Scientist: The binder covers a helical face and a neighbouring strand of a RelE family toxin, from a type II toxin-antitoxin system in Eggerthellaceae.

The target is MGFKLQLEKNFVKHYRKLTAVERGMVDDKLRILARDPWHPSLRTKRIQGTGEFEVSVNMDIRMAIVFEGDKLIIMLDIDHHDKLLRRRSSR

The starting nanobody is QVQLVESGGGLVQAGGSLRLSCAASGFTFPILIVYWYRQAPGKEREWVAAIFWDTGTTEYADSVKGRFTISRDNAKNTVYLQMNSLKPEDTAVYYCYVLSRGVYWGQGTQVTVSA

The predicted pose of the binder on its target:
């Protein structure tokens, strides 16, 4: 009872630029996300004006996601908070 | 159909060695990174070692540096964790974790290090 995660190109590209410590934090959150996207530690919230959601990795790093049905989460992007929001904000 | 088959766990005395294997099959997209994680009873899962598939670059947690070695056999799509100088604190279930277009976890293999 959980979600399959599908990683998009921008997610992979930016994930690889993170430090080893940061990637470890991301991987832990991905494991939690796949089981329960609404787990309190994720602080999942809608990106205003979009169908996308922001998930917190730590105080700075965020992931952008979209749900596809009730079994799949598309991992759209990951970056530091300000950069991610600039790329994902509604126009 | 993606499959991850972990093996090589067991019971060993402190100071001993074990070699874990993670055989990966059924991937239609390139494997990007393979990790070993471990989880001791009553503790959070922690990363142990990583290997980047394209470059062969390796990374290790400080707690295992110099004792554990991650390696790969590209022809077999298999990743190994050579664990030397084992300590009771290394007792855990060890998981293979593969990042590709998706994320995949193995079922784990038990490693028990007796004092």
């Amino acid at each position: 009872m959980g979600f399959k995660l599908q990683l998009e190109k921008n997610f992979v590209k930016h994930y690889r630029k993170l430090t080893a410590v940061e990637r470890g934090m991301v991987d832990d959150k991905l494991r939690i996300l796949a089981r329960d996207p609404w787990h309190p530690s994720l602080r999942t919230k809608r990106i205003q004006g979009t169908g996308e959601f922001e998930v917190s990795v730590n105080m700075d790093i965020r992931m952008a996601i979209v749900f596809e049905g009730d079994k799949l989460i598309i991992m759209l992007d990951i970056d530091h908070h300000d950069k991610l929001l600039r790329r994902r904000s509604s126009r | 159909q993606v499959q991850l088959v972990e093996s090589g766990g067991g019971l060993v005395q402190a100071g001993g060695s074990l070699r874990l294997s993670c055989a990966a099959s059924g991937f239609t997209f390139p494997i990007l990174i393979v990790y070993w994680y471990r989880q001791a009873p009553g503790k959070e899962r922690e990363w142990v070692a990583a290997i980047f598939w394209d470059t062969g670059t390796t990374e290790y947690a400080d707690s295992v540096k110099g004792r554990f070695t991650i390696s790969r056999d590209n022809a077999k799509n298999t990743v190994y964790l050579q664990m030397n100088s084992l300590k009771p604190e290394d007792t855990a279930v060890y998981y293979c974790y593969v990042l590709s277009r998706g994320v995949y976890w193995g079922q784990g293999t038990q490693v028990t290090v007796s004092a």

Numbering runs sequentially along each chain. How should I read the outcomes?

Colleague: Every structure and binding verdict here is computed, and none is checked by experiment. Each variant changes the binder and is compared with the running best, initially the starting nanobody.

Scientist: Take I33->W, F52->E and L99->Q. I33 in CDR1 rests against target Y15, F52 in CDR2 against target R16 and R23, and L99 in CDR3 against target L7 and Y15. What happens?

Colleague: This variant is far less likely to bind, by the model, and has no reliable placement. Crowding Y15 while making two hydrophobic contacts polar may be too much.

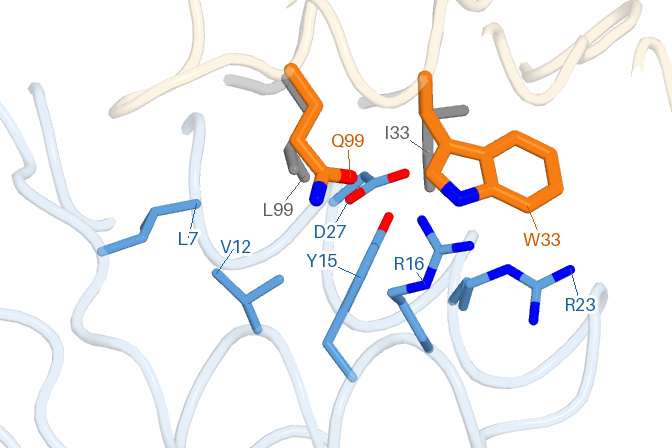
L99->Q and I33->W are overlaid on the earlier pose near target L7 and Y15, with old side chains gray, new ones orange and target residues blue. Throughout, dashed lines are the polar contacts of just the one model drawn; the text counts only contacts that most of the models share.

Scientist: What about I33->S, R101->Y and V103->L? I33 touches target Y15. In CDR3, R101 meets target Q6, pairs backbones with L7 and forms a salt bridge with E8, while V103 touches target L5 and L7.

Colleague: The set is predicted to strengthen binding greatly and becomes the running best. The pose shifts. S33 hydrogen-bonds to target Y15 and D27, Y101 keeps the backbone pairing and covers target V12, and L103 reaches target L5 and L30. Binder D54 loses its salt bridge to target R16. Better polar and hydrophobic matching probably helps, though the credit cannot be divided.

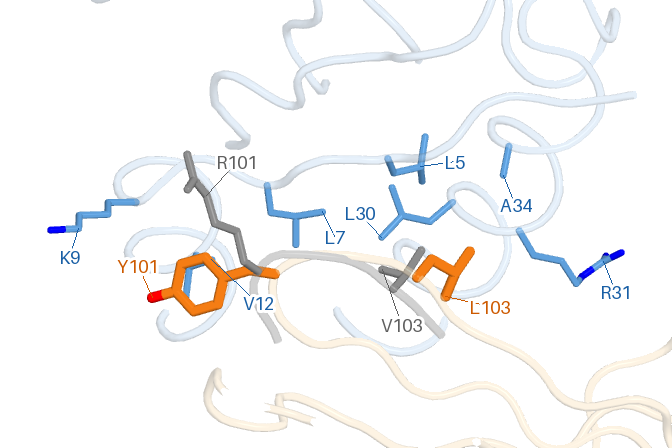
R101->Y and V103->L are shown with target L5, L7, V12 and L30.

Scientist: And G102->Y, where the CDR3 glycine only grazes target L5 and L7?

Colleague: Predicted binding weakens sharply. Y102 lies against target K4 and Q6 and hydrogen-bonds to Q6, but binder Y101 leaves V12 for Q6. The loop may need glycine's flexibility to seat its neighbour.

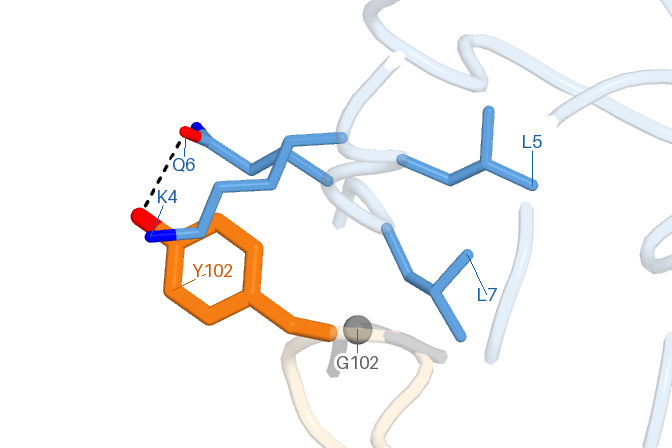
G102->Y is shown beside target K4, L5, Q6 and L7.

Scientist: Consider F52->Y, Y101->S and L103->V. F52 now lies on target A20 and R23, Y101 on target L7 and V12, and L103 on target L5 and L30.

Colleague: The model makes binding much less likely and finds no dependable pose. Shrinking two CDR3 side chains plausibly removes hydrophobic cover, though Y52 may contribute.

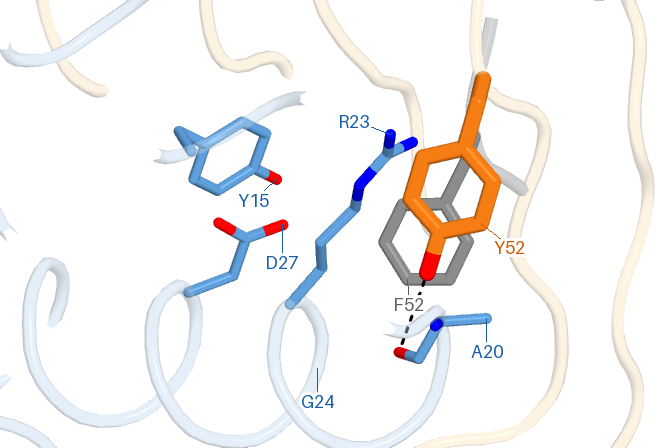
F52->Y is shown near target A20, R23 and G24.

Scientist: What does F52->Q do alone, replacing the ring against target A20 and R23?

Colleague: Predicted binding is about the same, so F52 stays. Glutamine keeps both contacts and hydrogen-bonds to the A20 backbone, while binder Y37 loses its bond to target D28. An aromatic ring seems dispensable here.

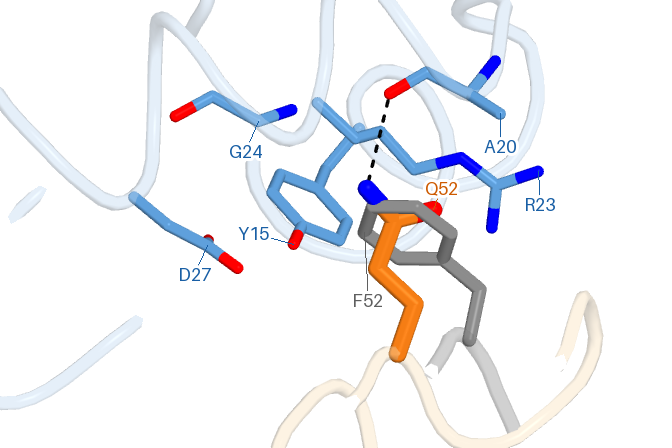
F52->Q is shown near target A20, R23 and G24.

Scientist: How about S33->E, D54->G and S100->H? S33 bonds to target Y15 and D27, D54 in CDR2 now pairs with target R23, and S100 in CDR3 skims target L7.

Colleague: Together they are predicted to weaken binding severely, leaving the placement uncertain. Glutamate could repel D27, and glycine cannot make the salt bridge.

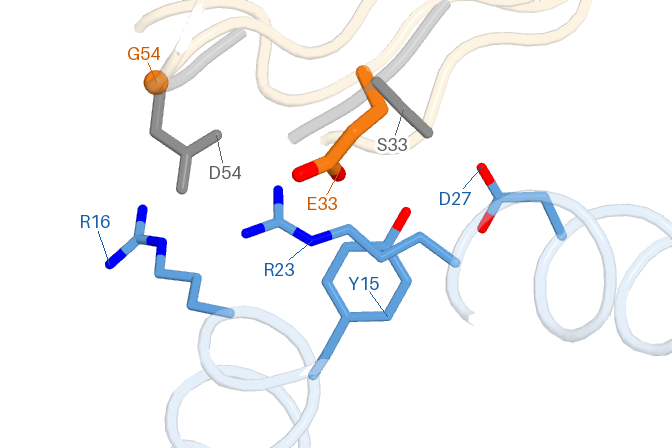
S33->E and D54->G are overlaid on the earlier pose near target Y15, R23 and D27.

Scientist: And T57->S, at a CDR2 residue touching target A20?

Colleague: The prediction hardly moves, and T57 stays. Serine, a methyl group smaller, makes no lasting contact, suggesting that this touch matters little.

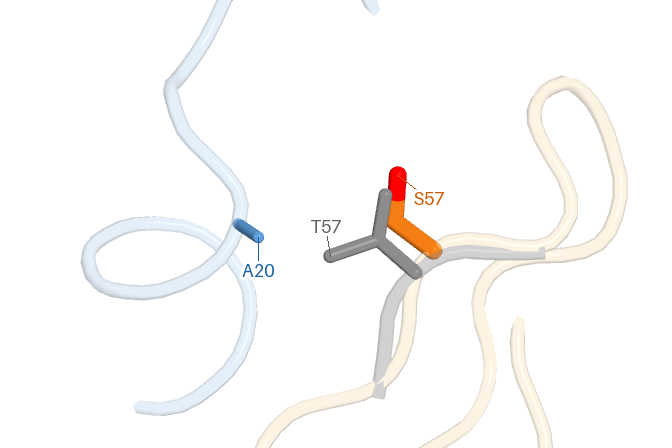
T57->S is shown beside target A20.

Scientist: What about Y35->N in CDR1? The tyrosine leans on target D27 and bonds to its backbone.

Colleague: That is predicted to strengthen binding and joins the running best. N35 hydrogen-bonds to D27. Binder Y97 now settles against D27 and bonds to its backbone, and binder W105 meets target R31. The smaller side chain probably makes room for its neighbours.

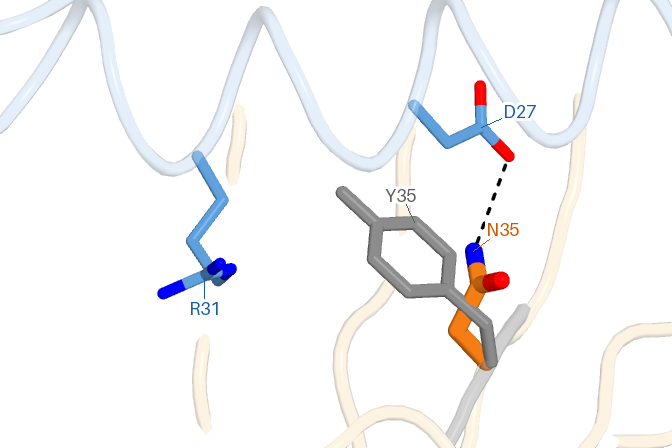
Y35->N is shown with target D27 and R31.

Scientist: Take Y97->L, G102->H and L103->I, all in CDR3. Y97 spans target D27 and R31, G102 brushes target L5 and L7, and L103 contacts target L5 and L30.

Colleague: By the model, this variant is less likely to bind. H102 bonds to the target's L5 backbone and touches Q6, and I103 keeps leucine's partners, but L97 retains only R31. Losing the D27 contact may outweigh the new bond.

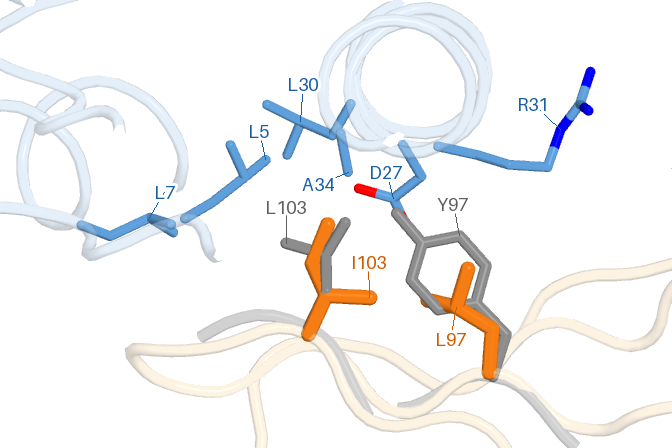
L103->I and Y97->L are shown with target L5, D27, L30 and R31.

Scientist: And F52->Q, W53->V and T57->S in CDR2? F52 touches target A20, R23 and G24, W53 has no lasting contact, and T57 touches target A20.

Colleague: The combination is more likely to bind, by the model, and all three changes enter the running best. Q52 lies along A20 and R23 and hydrogen-bonds to R23, V53 makes no consistent contact, and S57 grazes A20. The new bond may help, but Q52 and S57 are each neutral in the earlier background and V53 is never tested alone, so the cause is unclear.

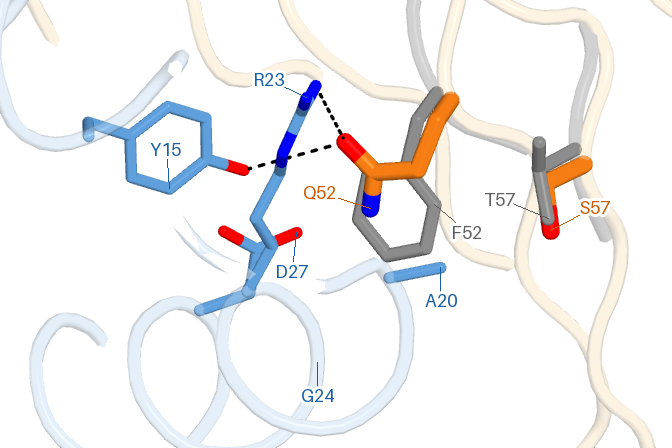
F52->Q and T57->S are shown near target A20, R23 and G24.

Scientist: What follows from D54->Y, at the aspartate paired with target R23?

Colleague: A large loss in predicted binding. Y54 rests on target R16 instead, and binder Q52 loses contact with target A20. The ring apparently cannot make up for the charge pair.

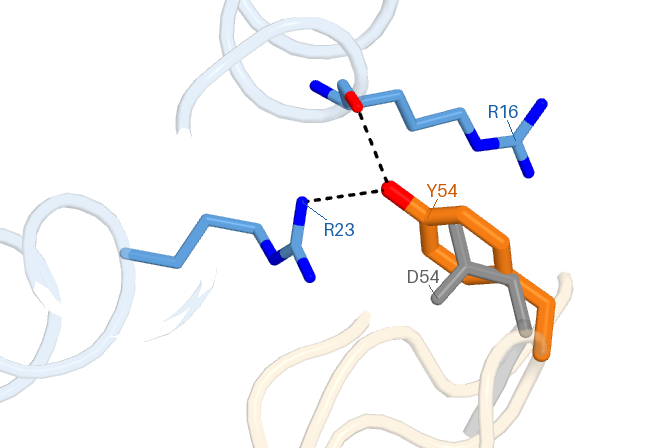
D54->Y is shown with target R16 and R23.

Scientist: Consider S33->N, D54->E and Y101->R. S33 bonds to target D27, D54 pairs with target R23, and Y101 pairs backbones with target L7 while covering K9 and V12.

Colleague: Binding becomes far less likely in the model, which settles on no clear arrangement. E54 keeps the charge but adds length, as N33 adds bulk, and R101 might repel K9. Any of these could contribute.

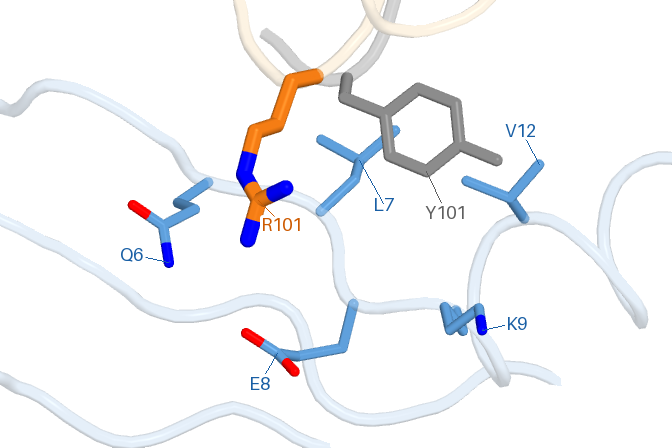
Y101->R is shown near target L7, K9 and V12.

Scientist: And E59->D in CDR2, where the glutamate only skims target V21?

Colleague: Predicted binding is essentially unchanged, and E59 stays. The shorter aspartate has no regular partner, as might be expected at the interface's edge.

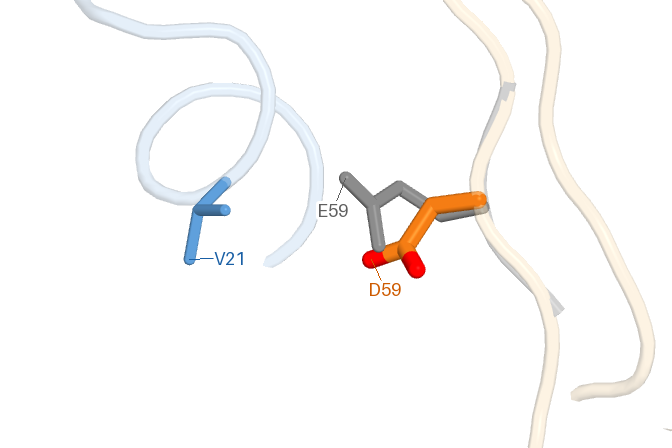
E59->D is shown beside target V21.

Scientist: What about S33->N, N35->Y and Y97->E? All three old residues hydrogen-bond to target D27, and Y97 also lies against target R31.

Colleague: They are predicted to weaken binding greatly. N33 bonds to target Y15 and D27, Y35 bonds to D27, and E97 forms a salt bridge with R31. However, binder Y37, Q52 and L99 lose contacts with target D28, R23 and L7, respectively. Extra bulk and an acid near D27 may unsettle the wider interface.

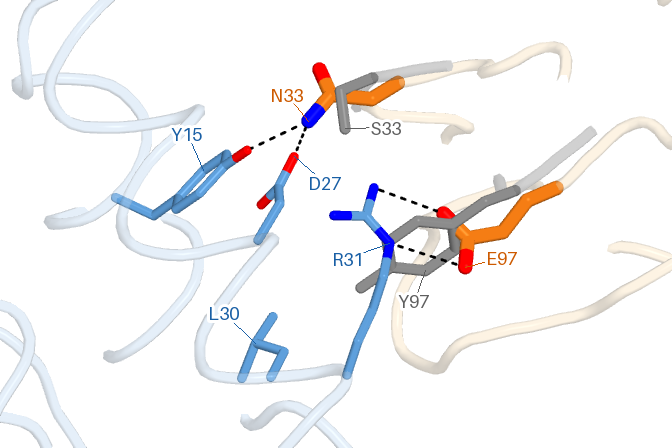
Y97->E and S33->N are shown with target Y15, D27 and R31.

Scientist: Take Q52->Y, D54->W and Y101->L. Q52 and D54 both engage target R23, while Y101 meets target L7, K9 and V12.

Colleague: This variant is much less likely to bind, by the model, and its position is unresolved. Replacing both polar partners of R23 with large rings is a plausible cause, though L101 could also matter.

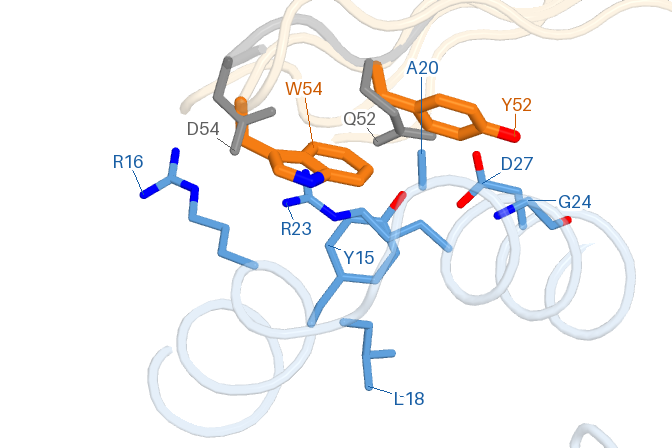
Q52->Y and D54->W are overlaid on the earlier pose near target R16, A20 and R23.

Scientist: And N35->Y, T55->G and Y101->R? N35 bonds to target D27, T55 in CDR2 brushes target R23, and Y101 lies along target L7, K9 and V12.

Colleague: Predicted binding falls steeply, with no trustworthy pose. Y35 and R101 restore starting residues, so the variant probably undoes earlier gains. The role of G55 is unknown.

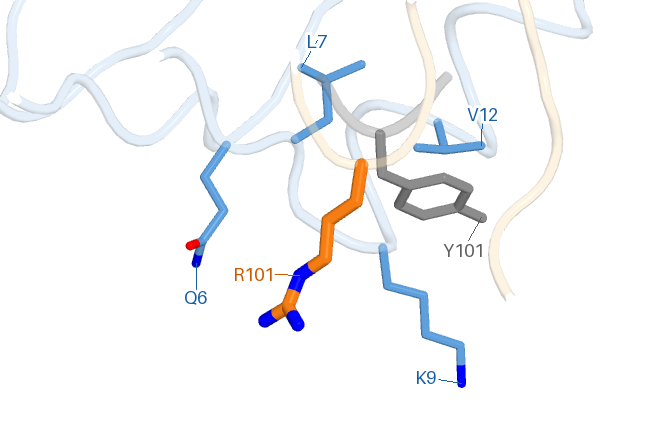
Y101->R is shown near target Q6, L7, K9 and V12.

Scientist: What does Y97->I do alone? The tyrosine touches target D27 and R31 and bonds to the D27 backbone.

Colleague: It is predicted to weaken binding substantially. I97 keeps only R31, and binder Q52 slips off target A20. Leucine and glutamate also miss D27 from here, suggesting that tyrosine's reach and hydroxyl matter.

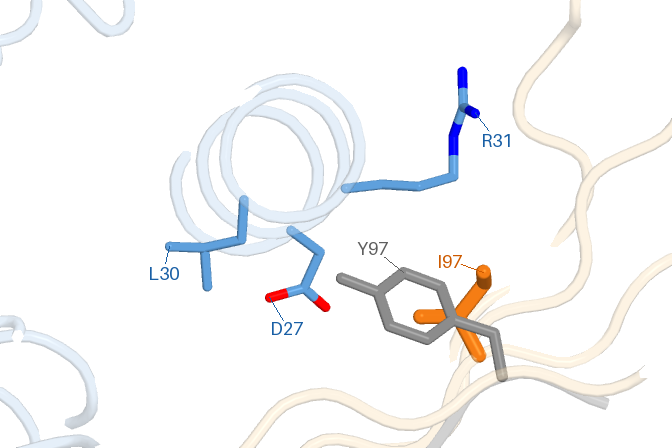
Y97->I is shown with target D27, L30 and R31.

Scientist: How about L99->Y, Y101->H and G102->L? L99 nestles among target L7, Y15 and L30, Y101 meets target L7, K9 and V12, and G102 grazes target L5 and L7.

Colleague: The model rates binding far less likely. The pose shifts as Y99 bonds to target Y15 and D27, H101 keeps only the backbone pairing, and L102 touches target Q6. Binder S33 and Y37 lose hydrogen bonds, and binder R45 approaches the similarly charged target R31. Bulkier residues at 99 and 102 may push the binder out of register.

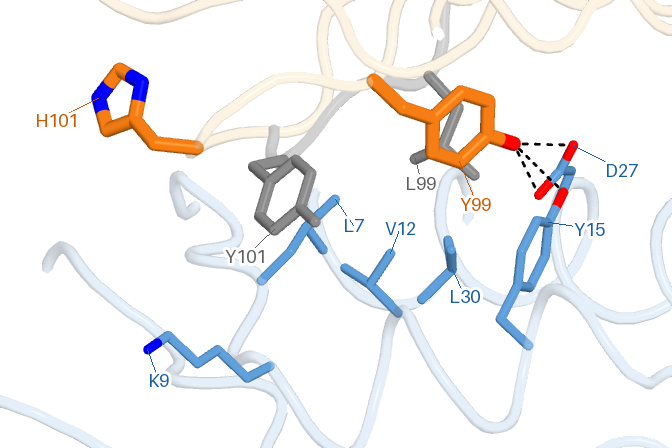
L99->Y and Y101->H are shown with target L7, V12, Y15 and D27.

Scientist: Which design is best overall?

Colleague: The one carrying I33->S, Y35->N, F52->Q, W53->V, T57->S, R101->Y and V103->L. Its modelled interface is confident, and it is predicted to bind far more strongly than the start.

Its sequence is QVQLVESGGGLVQAGGSLRLSCAASGFTFPILSVNWYRQAPGKEREWVAAIQVDTGSTEYADSVKGRFTISRDNAKNTVYLQMNSLKPEDTAVYYCYVLSYGLYWGQGTQVTVSA

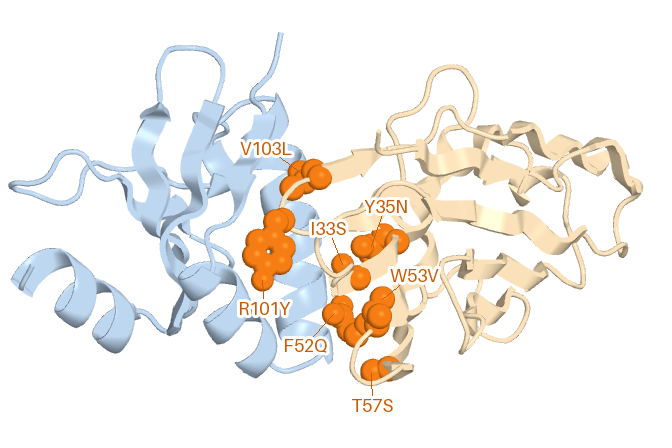
The final complex shows the target in pale blue, the binder in pale orange and side chains differing from the start as orange spheres.

Scientist: So what does this target want from a binder?

Colleague: The predictions favor small polar side chains at binder 33 and 35 for target D27, with tyrosine at 97 bridging D27 and R31. Framework Y37 bonds to target D28 and R31, and W105 also lies against R31. Target R23 suits aspartate at binder 54, with glutamine alongside at 52.

For the hydrophobic patch of target L5, L7, V12, Y15 and L30, they favor leucines at binder 32, 99 and 103, and tyrosine at 101, whose backbone pairs with L7. Binder 57 and 59 tolerate shortening. The predictions argue against crowding or adding negative charge near D27, giving up the R23 salt bridge, and replacing binder Y97 or G102, even when the replacement offers new contacts.